# Fitting an antibody to the charged helices of a bL12 domain

The site posed a problem of mixed chemistry: lysines and an arginine lay among greasy side chains, with acidic residues along one edge. A binder had to cover the nonpolar surface while leaving the neighboring charges with either water or a suitable partner. The target was a large ribosomal subunit protein bL12 C-terminal domain-containing protein from Planctomycetota, possibly just one domain of it.

Target sequence: MRRSPVVRDDSRLERKLDLLLNHLQIGMNEGVNDRIRELMKSGDKLGAIKLYRERTGAGLKEAKDYVEQLSE

Starting antibody Fv: VH: EVQLVESGGGLVQPGGSLRLSCAASGFTISNSYMHWVRQAPGKGLEWVAEFDVEDGDSYYADSVKGRFTISADTSKNTAYLQMNSLRAEDTAVYYCARQPTEEENPDIIDALAYWGQGTLVTVSS VL: DIQMTQSPSSLSASVGDRVTITCRASQSSNIDVAWYQQKPGKAPKLLIYSTKYLLSGVPSRFSGSRSGTDFTLTISSLQPEDFATYYCQQGWKHTWTFGQGTKVEIK

Structure prediction before any mutation:
Amino acid sequence: MRRSPVVRDDSRLERKLDLLLNHLQIGMNEGVNDRIRELMKSGDKLGAIKLYRERTGAGLKEAKDYVEQLSE
Amino acid sequence: EVQLVESGGGLVQPGGSLRLSCAASGFTISNSYMHWVRQAPGKGLEWVAEFDVEDGDSYYADSVKGRFTISADTSKNTAYLQMNSLRAEDTAVYYCARQPTEEENPDIIDALAYWGQGTLVTVSS
Amino acid sequence: DIQMTQSPSSLSASVGDRVTITCRASQSSNIDVAWYQQKPGKAPKLLIYSTKYLLSGVPSRFSGSRSGTDFTLTISSLQPEDFATYYCQQGWKHTWTFGQGTKVEIK
Repeated sequence: MRRSPVVRDDSRLERKLDLLLNHLQIGMNEGVNDRIRELMKSGDKLGAIKLYRERTGAGLKEAKDYVEQLSE
Repeated sequence: EVQLVESGGGLVQPGGSLRLSCAASGFTISNSYMHWVRQAPGKGLEWVAEFDVEDGDSYYADSVKGRFTISADTSKNTAYLQMNSLRAEDTAVYYCARQPTEEENPDIIDALAYWGQGTLVTVSS
Repeated sequence: DIQMTQSPSSLSASVGDRVTITCRASQSSNIDVAWYQQKPGKAPKLLIYSTKYLLSGVPSRFSGSRSGTDFTLTISSLQPEDFATYYCQQGWKHTWTFGQGTKVEIK
């Protein structure tokens, strides 16, 4: 589906859409992040890394860095 | 068969420089995390540096930041530790070590499964 | 940086004894710990990774565990080849630290 472009209003609308999409993406990922935090709190860092990699396809280094930053 | 062989140790005066080499065989260092760990005579292990050979990222212990540089030459399958402004407290056996790759074992994170036998660096007047 | 304080610094034990070595992390960060064995004149040898998993080929008498910031290496029945110095290690945020070591000596 193609949106009709109205440039002035579209600029404000695009910012609102970006904020909403980011919020929806955060909402879709919060369950995963909560589960990662639970795994880290229980001492299962390997499980947290595997969960992140399963859901994102990330490499081992990226996943390690992510779970460590999330658990600060 | 994975092997790591350190060389380049020796006697050097304070303020001097020395470059250690770690020749790798049985694997290609291109996708490896290479480390140096040192051990002063009669003392415990001290981590020195980490190098992500693929990405070029390096990390250092505070005790050596600004004086030591870890690097690698993939064409020679060799890692290096350039040590400048050497001090008496840098006297140690220096080990080259490596983390397993994701291909070898994706479950091993932040552990050194492969070690050389070390090379002695003595910093003395 | 996260310091790992290892205890005891040394112990004497007999073959067959249960031996317990502890590392305490200086911060409550959720770290993982590796354990190494080192014999005189030799490079360290990895025993346990990710706190509790044995590297392939390591005897099952070795085990690792965690309680809060305390990490424990246990040897359930000490063997003659286990007299060595043991180190814990962590790698949180690319800043690696080792414990000071625990020398296990024959009684």

All structures and binding effects described here were computed, and none was tested at the bench. Binder residues are marked HC (heavy chain) or LC (light chain) and numbered sequentially along each chain, while unmarked residues belong to the target. Each candidate carried one mutation and was compared with the incumbent, the best design up to that point.

In the starting model, HC Tyr33, HC Asp52, HC Asp55 and HC Asp57 gathered around Lys61. CDR-H3 lay across Leu46, Ile49 and Leu60 and paired its acidic residues with Lys45, Lys50, Arg53 and Lys64. The light chain reached Met40, Lys45 and the stretch from Lys64 to Glu72.

## Around Lys61 and Lys45

The first candidate changed HC Tyr33 to Glu in CDR-H1 and was predicted to be a better binder. The tyrosine had rested against Lys61, whereas the glutamate only grazed it, and LC His94 gained contact with that lysine. Extra negative charge near Lys61 may have helped, although no new salt bridge appeared to confirm this. The candidate became the incumbent.

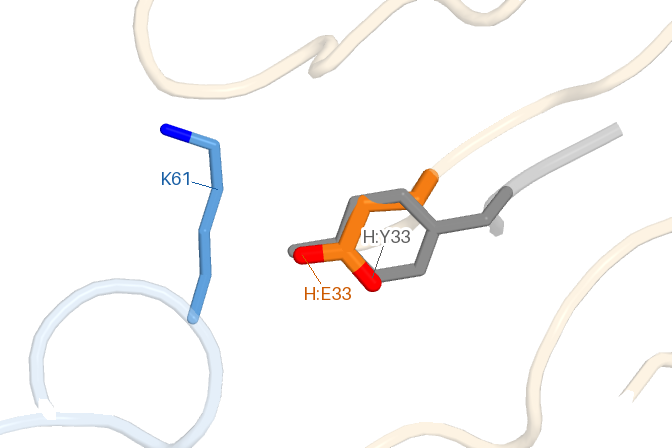
HC Tyr33 to Glu beside Lys61, with the old side chain in gray, the new one in orange and target residues in blue. The close-ups each come from a single predicted structure, whose polar contacts are dashed; the discussion ignores those that don't recur across predictions.

Changing LC Asp32 to Gly in CDR-L1 brought a large loss in predicted engagement of the target. The aspartate had lain against Lys45, and glycine kept no stable contact. The effects spread: the HC Asp57 salt bridge to Lys61, the LC Gly91 backbone hydrogen bond to Lys64 and the LC His94 contact with Lys61 all disappeared. Glycine removes a charge and loosens the backbone, and either could have contributed.

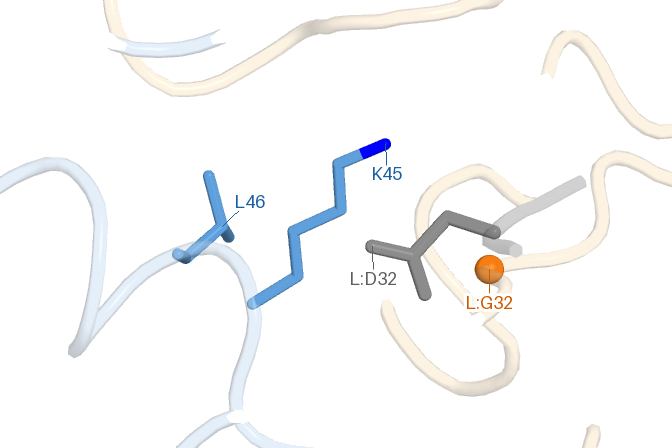
LC Asp32 to Gly, shown with Lys45 and Leu46.

## CDR-H3 and the surface around Leu60

HC Pro106 to Ser seemed not to matter for modeled binding. Both residues only brushed Arg53 and Leu60, so little contact was at stake, and the loop apparently did not depend on the rigidity of this proline. The incumbent stayed.

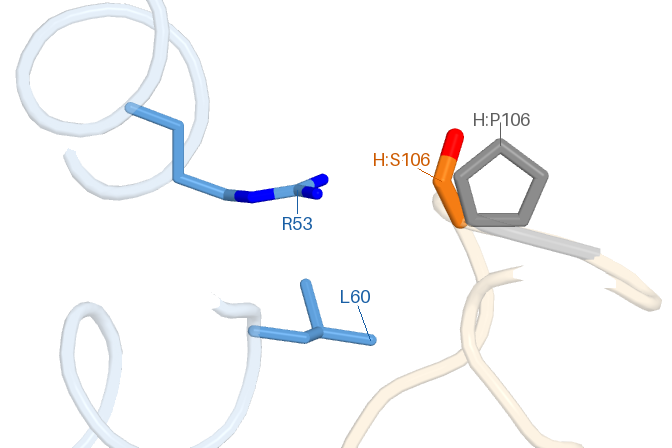
HC Pro106 to Ser near Arg53 and Leu60, with the earlier binder overlaid on the new pose.

HC Glu102 to Arg was predicted to be strongly destabilizing for binding. The glutamate had formed a salt bridge with Arg53 and leaned on Leu60. The variant could not be placed reliably on the target, so its contacts were unknown. The likely cause was charge reversal, which would turn an attraction to Arg53 into a repulsion.

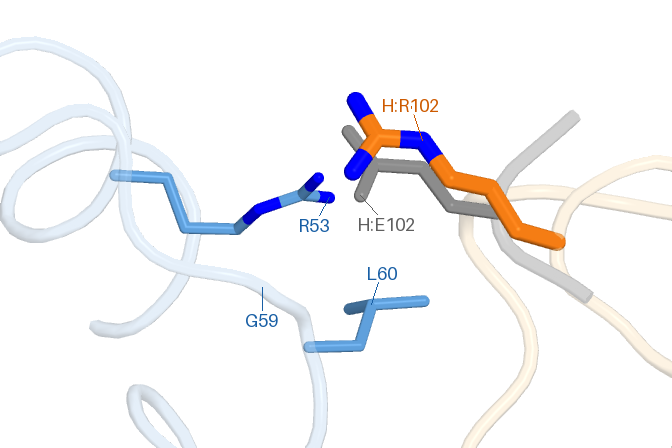
HC Glu102 to Arg, shown with Arg53, Gly59 and Leu60.

HC Ile109 to Tyr probably made a better binder, according to the prediction. Isoleucine had touched Ile49, Leu60 and Lys64, and tyrosine kept those neighbors while extending to Lys45 and Leu46. LC Tyr53 in CDR-L2 also settled against Leu46, although HC Asp110 lost its salt bridge to Lys45 and LC His94 left Lys61.

A lysine has a long hydrocarbon stem beneath its charged tip, so this patch offered more nonpolar surface than its charges suggested. A broad ring with a polar hydroxyl plausibly suited that mixture. This candidate became the incumbent.

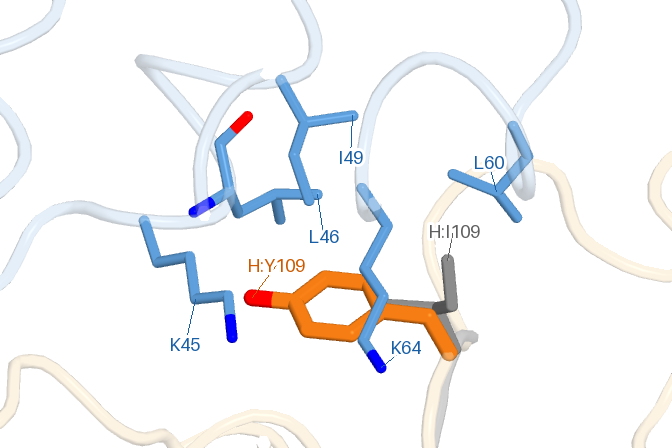
HC Ile109 to Tyr among Lys45, Leu46, Ile49, Leu60 and Lys64, with the earlier binder overlaid on the new pose.

The computed outcome of HC Tyr109 to Ser was a large loss of engagement. Where tyrosine had spanned the patch, the serine variant yielded no trustworthy arrangement of the complex. Serine retains a hydroxyl but has almost no nonpolar surface, which suggested that the body of the side chain was what counted.

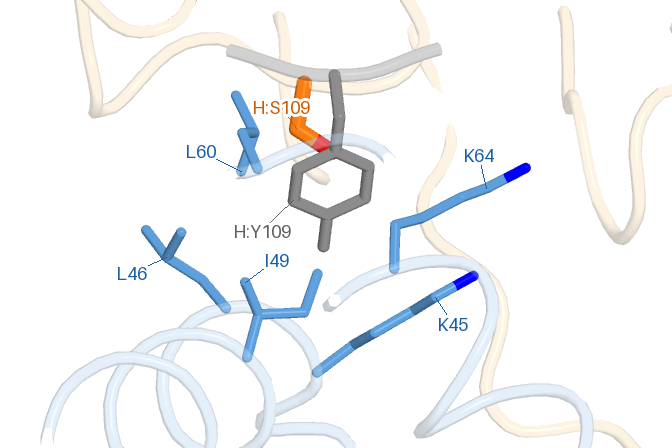
HC Tyr109 to Ser with Lys45, Leu46, Ile49, Leu60 and Lys64, the variant overlaid on the earlier design's pose.

## CDR-H2 and CDR-L3 along the Lys61 to Glu68 helix

HC Asp57 to Ser in CDR-H2 appeared to make little difference to predicted binding. A salt bridge with Lys61 gave way to a glancing contact. HC Asp52 and HC Asp55 were still available to that lysine, so another carboxylate was probably redundant. The mutation was not carried forward.

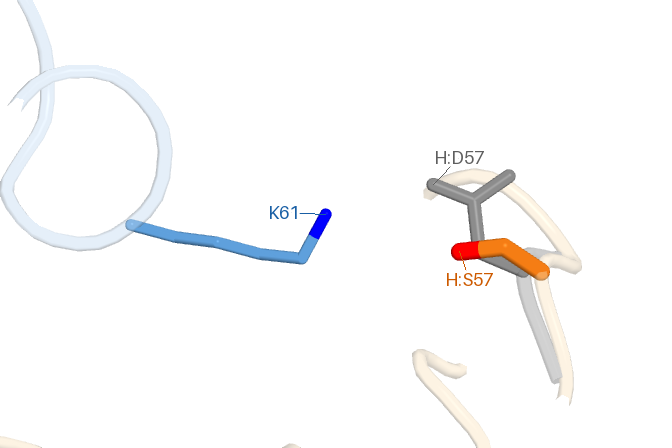
HC Asp57 to Ser beside Lys61.

LC Gly91 to Lys in CDR-L3 was computed to destabilize binding. The glycine backbone had hydrogen-bonded to Lys64, and the new lysine instead brought a positive charge close to it. LC Trp92 lost its packing against Glu68, LC Lys93 lost its backbone hydrogen bond to the same residue, and HC Asp52 no longer packed against Lys61. Repulsion, added bulk or both may have displaced the loop.

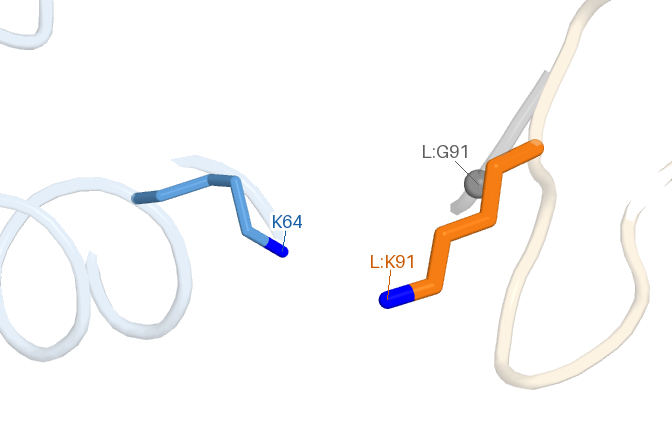
LC Gly91 to Lys beside Lys64.

## The heavy chain near Lys50 and at the rim

HC Asp107 to Glu in CDR-H3 was probably a neutral change in the model. Both acids touched Leu46 and formed a salt bridge with Lys50. The longer glutamate also lay along Lys50, and HC Glu33 gained contact with Lys61, but these additions brought no clear benefit. Either chain length apparently delivered the charge, and the aspartate was retained.

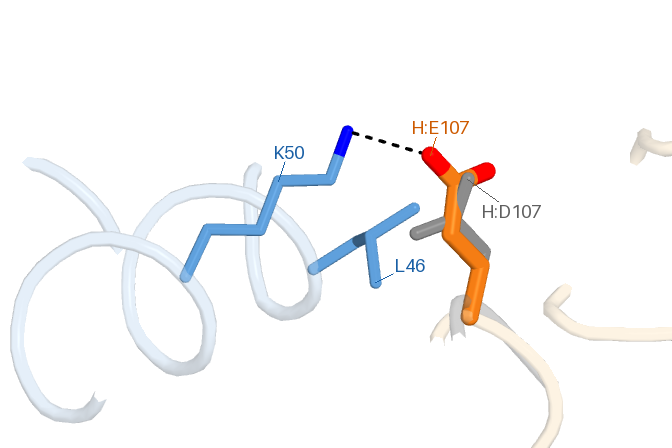
HC Asp107 to Glu, shown with Leu46 and Lys50.

HC Ser30 to Tyr in CDR-H1 left predicted engagement essentially unchanged. Neither residue held a lasting contact with the target, and the distant loss of the LC Tyr53 contact with Leu46 had no evident cost. The added ring seemingly had nothing to cover, and the incumbent stood.

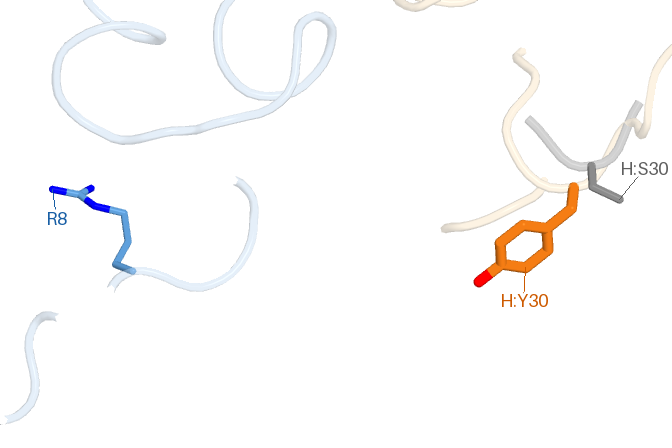
HC Ser30 to Tyr, shown with Arg8.

## The Lys45 and Ile49 patch and the Lys61 margin

HC Tyr109 to Glu seemed to hurt modeled binding severely. The glutamate formed a salt bridge with Lys45 and touched Ile49 and Leu60, but gave up the tyrosine's packing against Leu46 and Lys64. HC Asp110 also recovered its bridge to Lys45. These ion pairs probably could not repay the lost coverage and the cost of stripping water from a carboxylate beside nonpolar side chains.

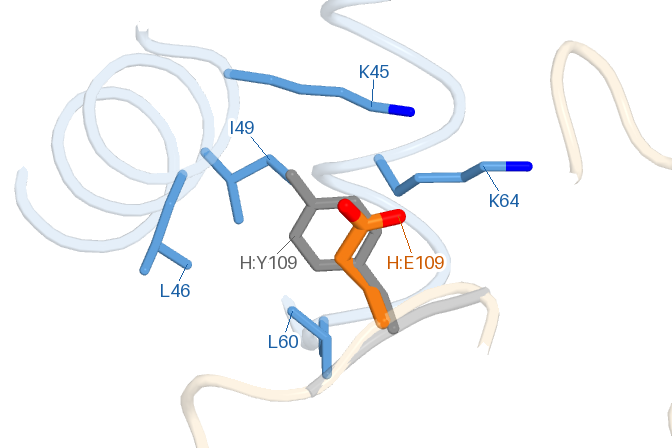
HC Tyr109 to Glu among Lys45, Leu46, Ile49, Leu60 and Lys64.

LC Asp32 to Val was predicted to be highly destabilizing for the complex. Valine sat against Lys45 just as aspartate had, so the contacts did not explain the result. Together with the glycine candidate, it hinted that the negative charge or polar character of the aspartate mattered more than simply filling the space.

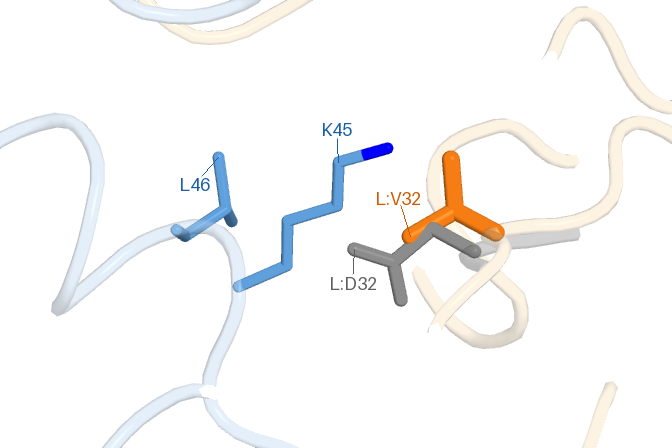
LC Asp32 to Val, shown with Lys45 and Leu46.

HC Tyr59 to Trp in CDR-H2 was expected to bind about as well as the incumbent. Tyrosine had no persistent contact with the target, and the larger indole merely skimmed Lys61. The position was probably too peripheral for extra aromatic surface to pay off, and the mutation was set aside.

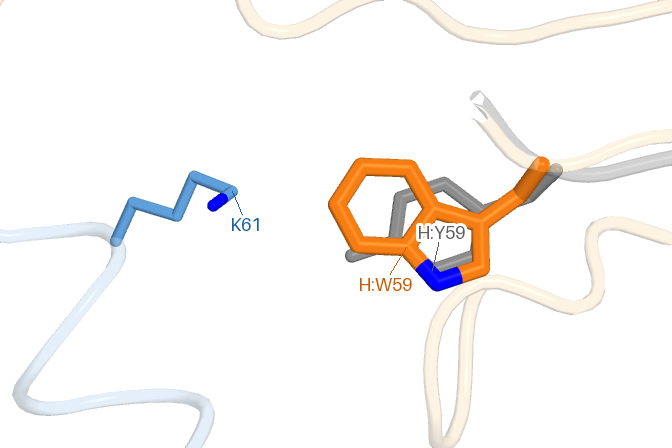
HC Tyr59 to Trp near Lys61.

## CDR-L1 and CDR-H3 from Met40 to Ile49

LC Asp32 to Trp produced a large loss in computed engagement. Tryptophan reached beyond Lys45 to Leu46 and Ile49, but its neighbors paid for that reach. HC Asp107 lost its contact with Leu46 and its salt bridge to Lys50, and HC Tyr109 came away from Lys45. The indole appeared to compete for surface that CDR-H3 already covered, and like glycine and valine it lacked the carboxylate.

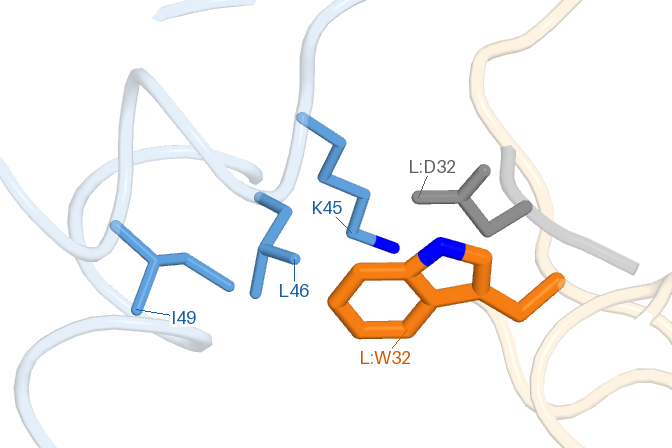
LC Asp32 to Trp, shown with Lys45, Leu46 and Ile49.

LC Asn30 to Pro in CDR-L1 seemed to help predicted binding. Proline preserved the asparagine's contact with Met40, and its backbone gained a hydrogen bond to Lys45. Because proline has no amide hydrogen, that bond would use its carbonyl oxygen. The ring may have held the loop in a suitable shape while offering a nonpolar face to the methionine. This candidate became the incumbent.

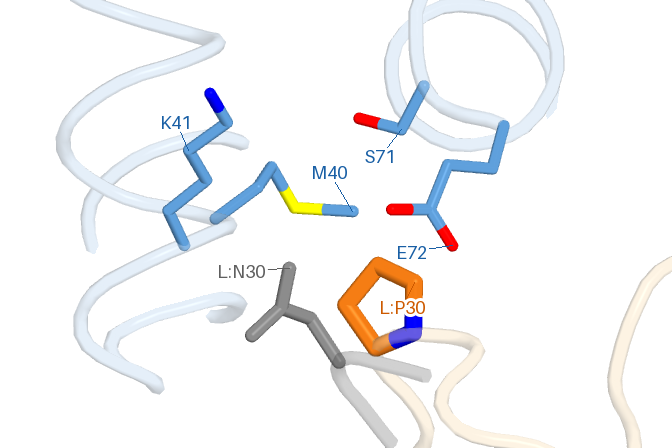
LC Asn30 to Pro, shown with Met40, Lys41, Ser71 and Glu72.

Reverting HC Tyr109 to Ile was destabilizing for binding in the prediction. Isoleucine touched Lys45, Ile49 and Leu60 but missed Leu46 and Lys64, which tyrosine covered in this incumbent. The LC Pro30 hydrogen bond and the LC Tyr53 contact with Leu46 were also lost.

Salt bridges returned from HC Asp57 to Lys61 and from HC Asp110 to Lys45, as did the packing of LC Asp32 against Lys45, yet these did not compensate. The result again suggested that broad coverage of the patch was worth more than additional ion pairs.

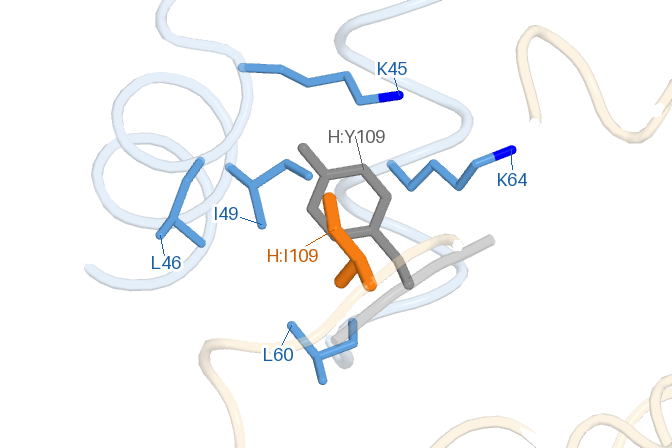
HC Tyr109 to Ile among Lys45, Leu46, Ile49, Leu60 and Lys64.

LC Asp32 to Gly, now tried alongside HC Tyr109 and LC Pro30, was predicted to give a much worse binder. Here the aspartate only grazed Lys45 and Leu46, glycine grazed just Lys45, and LC Tyr53 lost contact with Leu46. Such small changes hardly accounted for the penalty. The aspartate may have acted through longer-range attraction to this basic surface or by supporting the loop's shape.

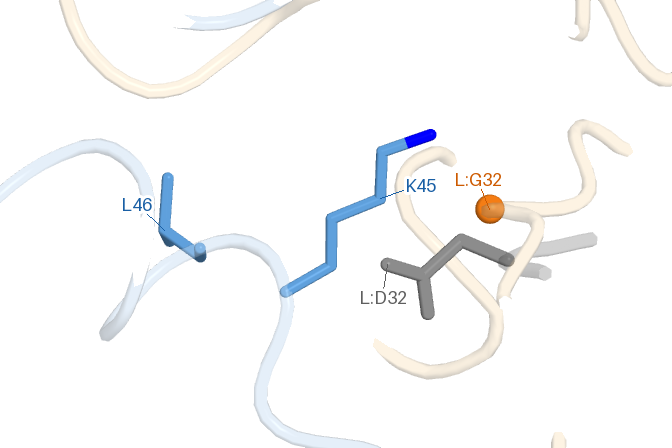
LC Asp32 to Gly in the LC Pro30 background, shown with Lys45 and Leu46.

## The whole interface

The best design carried HC Tyr33 to Glu, HC Ile109 to Tyr and LC Asn30 to Pro. It was predicted to bind far better than the starting antibody, although confidence in the modeled interface was only moderate.

Final sequence: VH: EVQLVESGGGLVQPGGSLRLSCAASGFTISNSEMHWVRQAPGKGLEWVAEFDVEDGDSYYADSVKGRFTISADTSKNTAYLQMNSLRAEDTAVYYCARQPTEEENPDIYDALAYWGQGTLVTVSS VL: DIQMTQSPSSLSASVGDRVTITCRASQSSPIDVAWYQQKPGKAPKLLIYSTKYLLSGVPSRFSGSRSGTDFTLTISSLQPEDFATYYCQQGWKHTWTFGQGTKVEIK

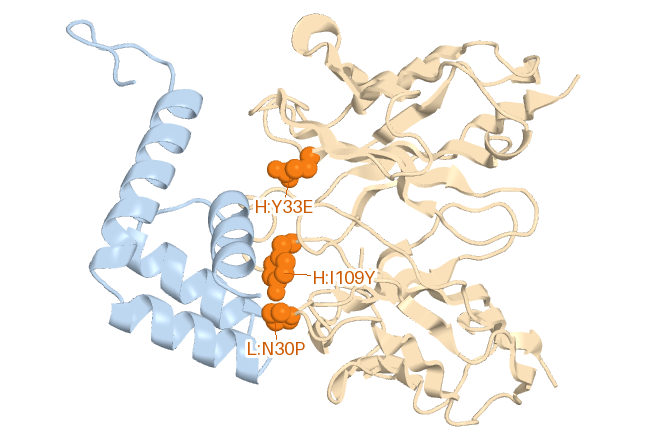
The final complex, with the target in pale blue, the binder in pale orange and the side chains that differ from the start as orange spheres.

The predictions favored a broad aromatic side chain at HC 109, covering Leu46, Ile49 and the stems of Lys45 and Lys64, with acidic residues around it. HC Glu102 paired with Arg53, either Asp or Glu at HC 107 with Lys50, and HC Asp110 with Lys64. HC Asp52 and HC Asp55 held Lys61, where Glu was preferred to Tyr at nearby HC 33 and HC Asp57 was dispensable.

On the light chain, the models favored Pro at LC 30 against Met40, Asp at LC 32 despite its sparse contacts, and Gly over Lys at LC 91. The neighboring LC Trp92, LC Lys93 and LC His94 met Glu68 and Asp65, though they were never varied.

The changes to avoid, by these predictions, were positive charges facing Arg53 or Lys64, a small or acidic residue at HC 109, and removal of the carboxylate at LC 32. Larger rings at peripheral positions such as HC 30 and HC 59 offered no predicted gain.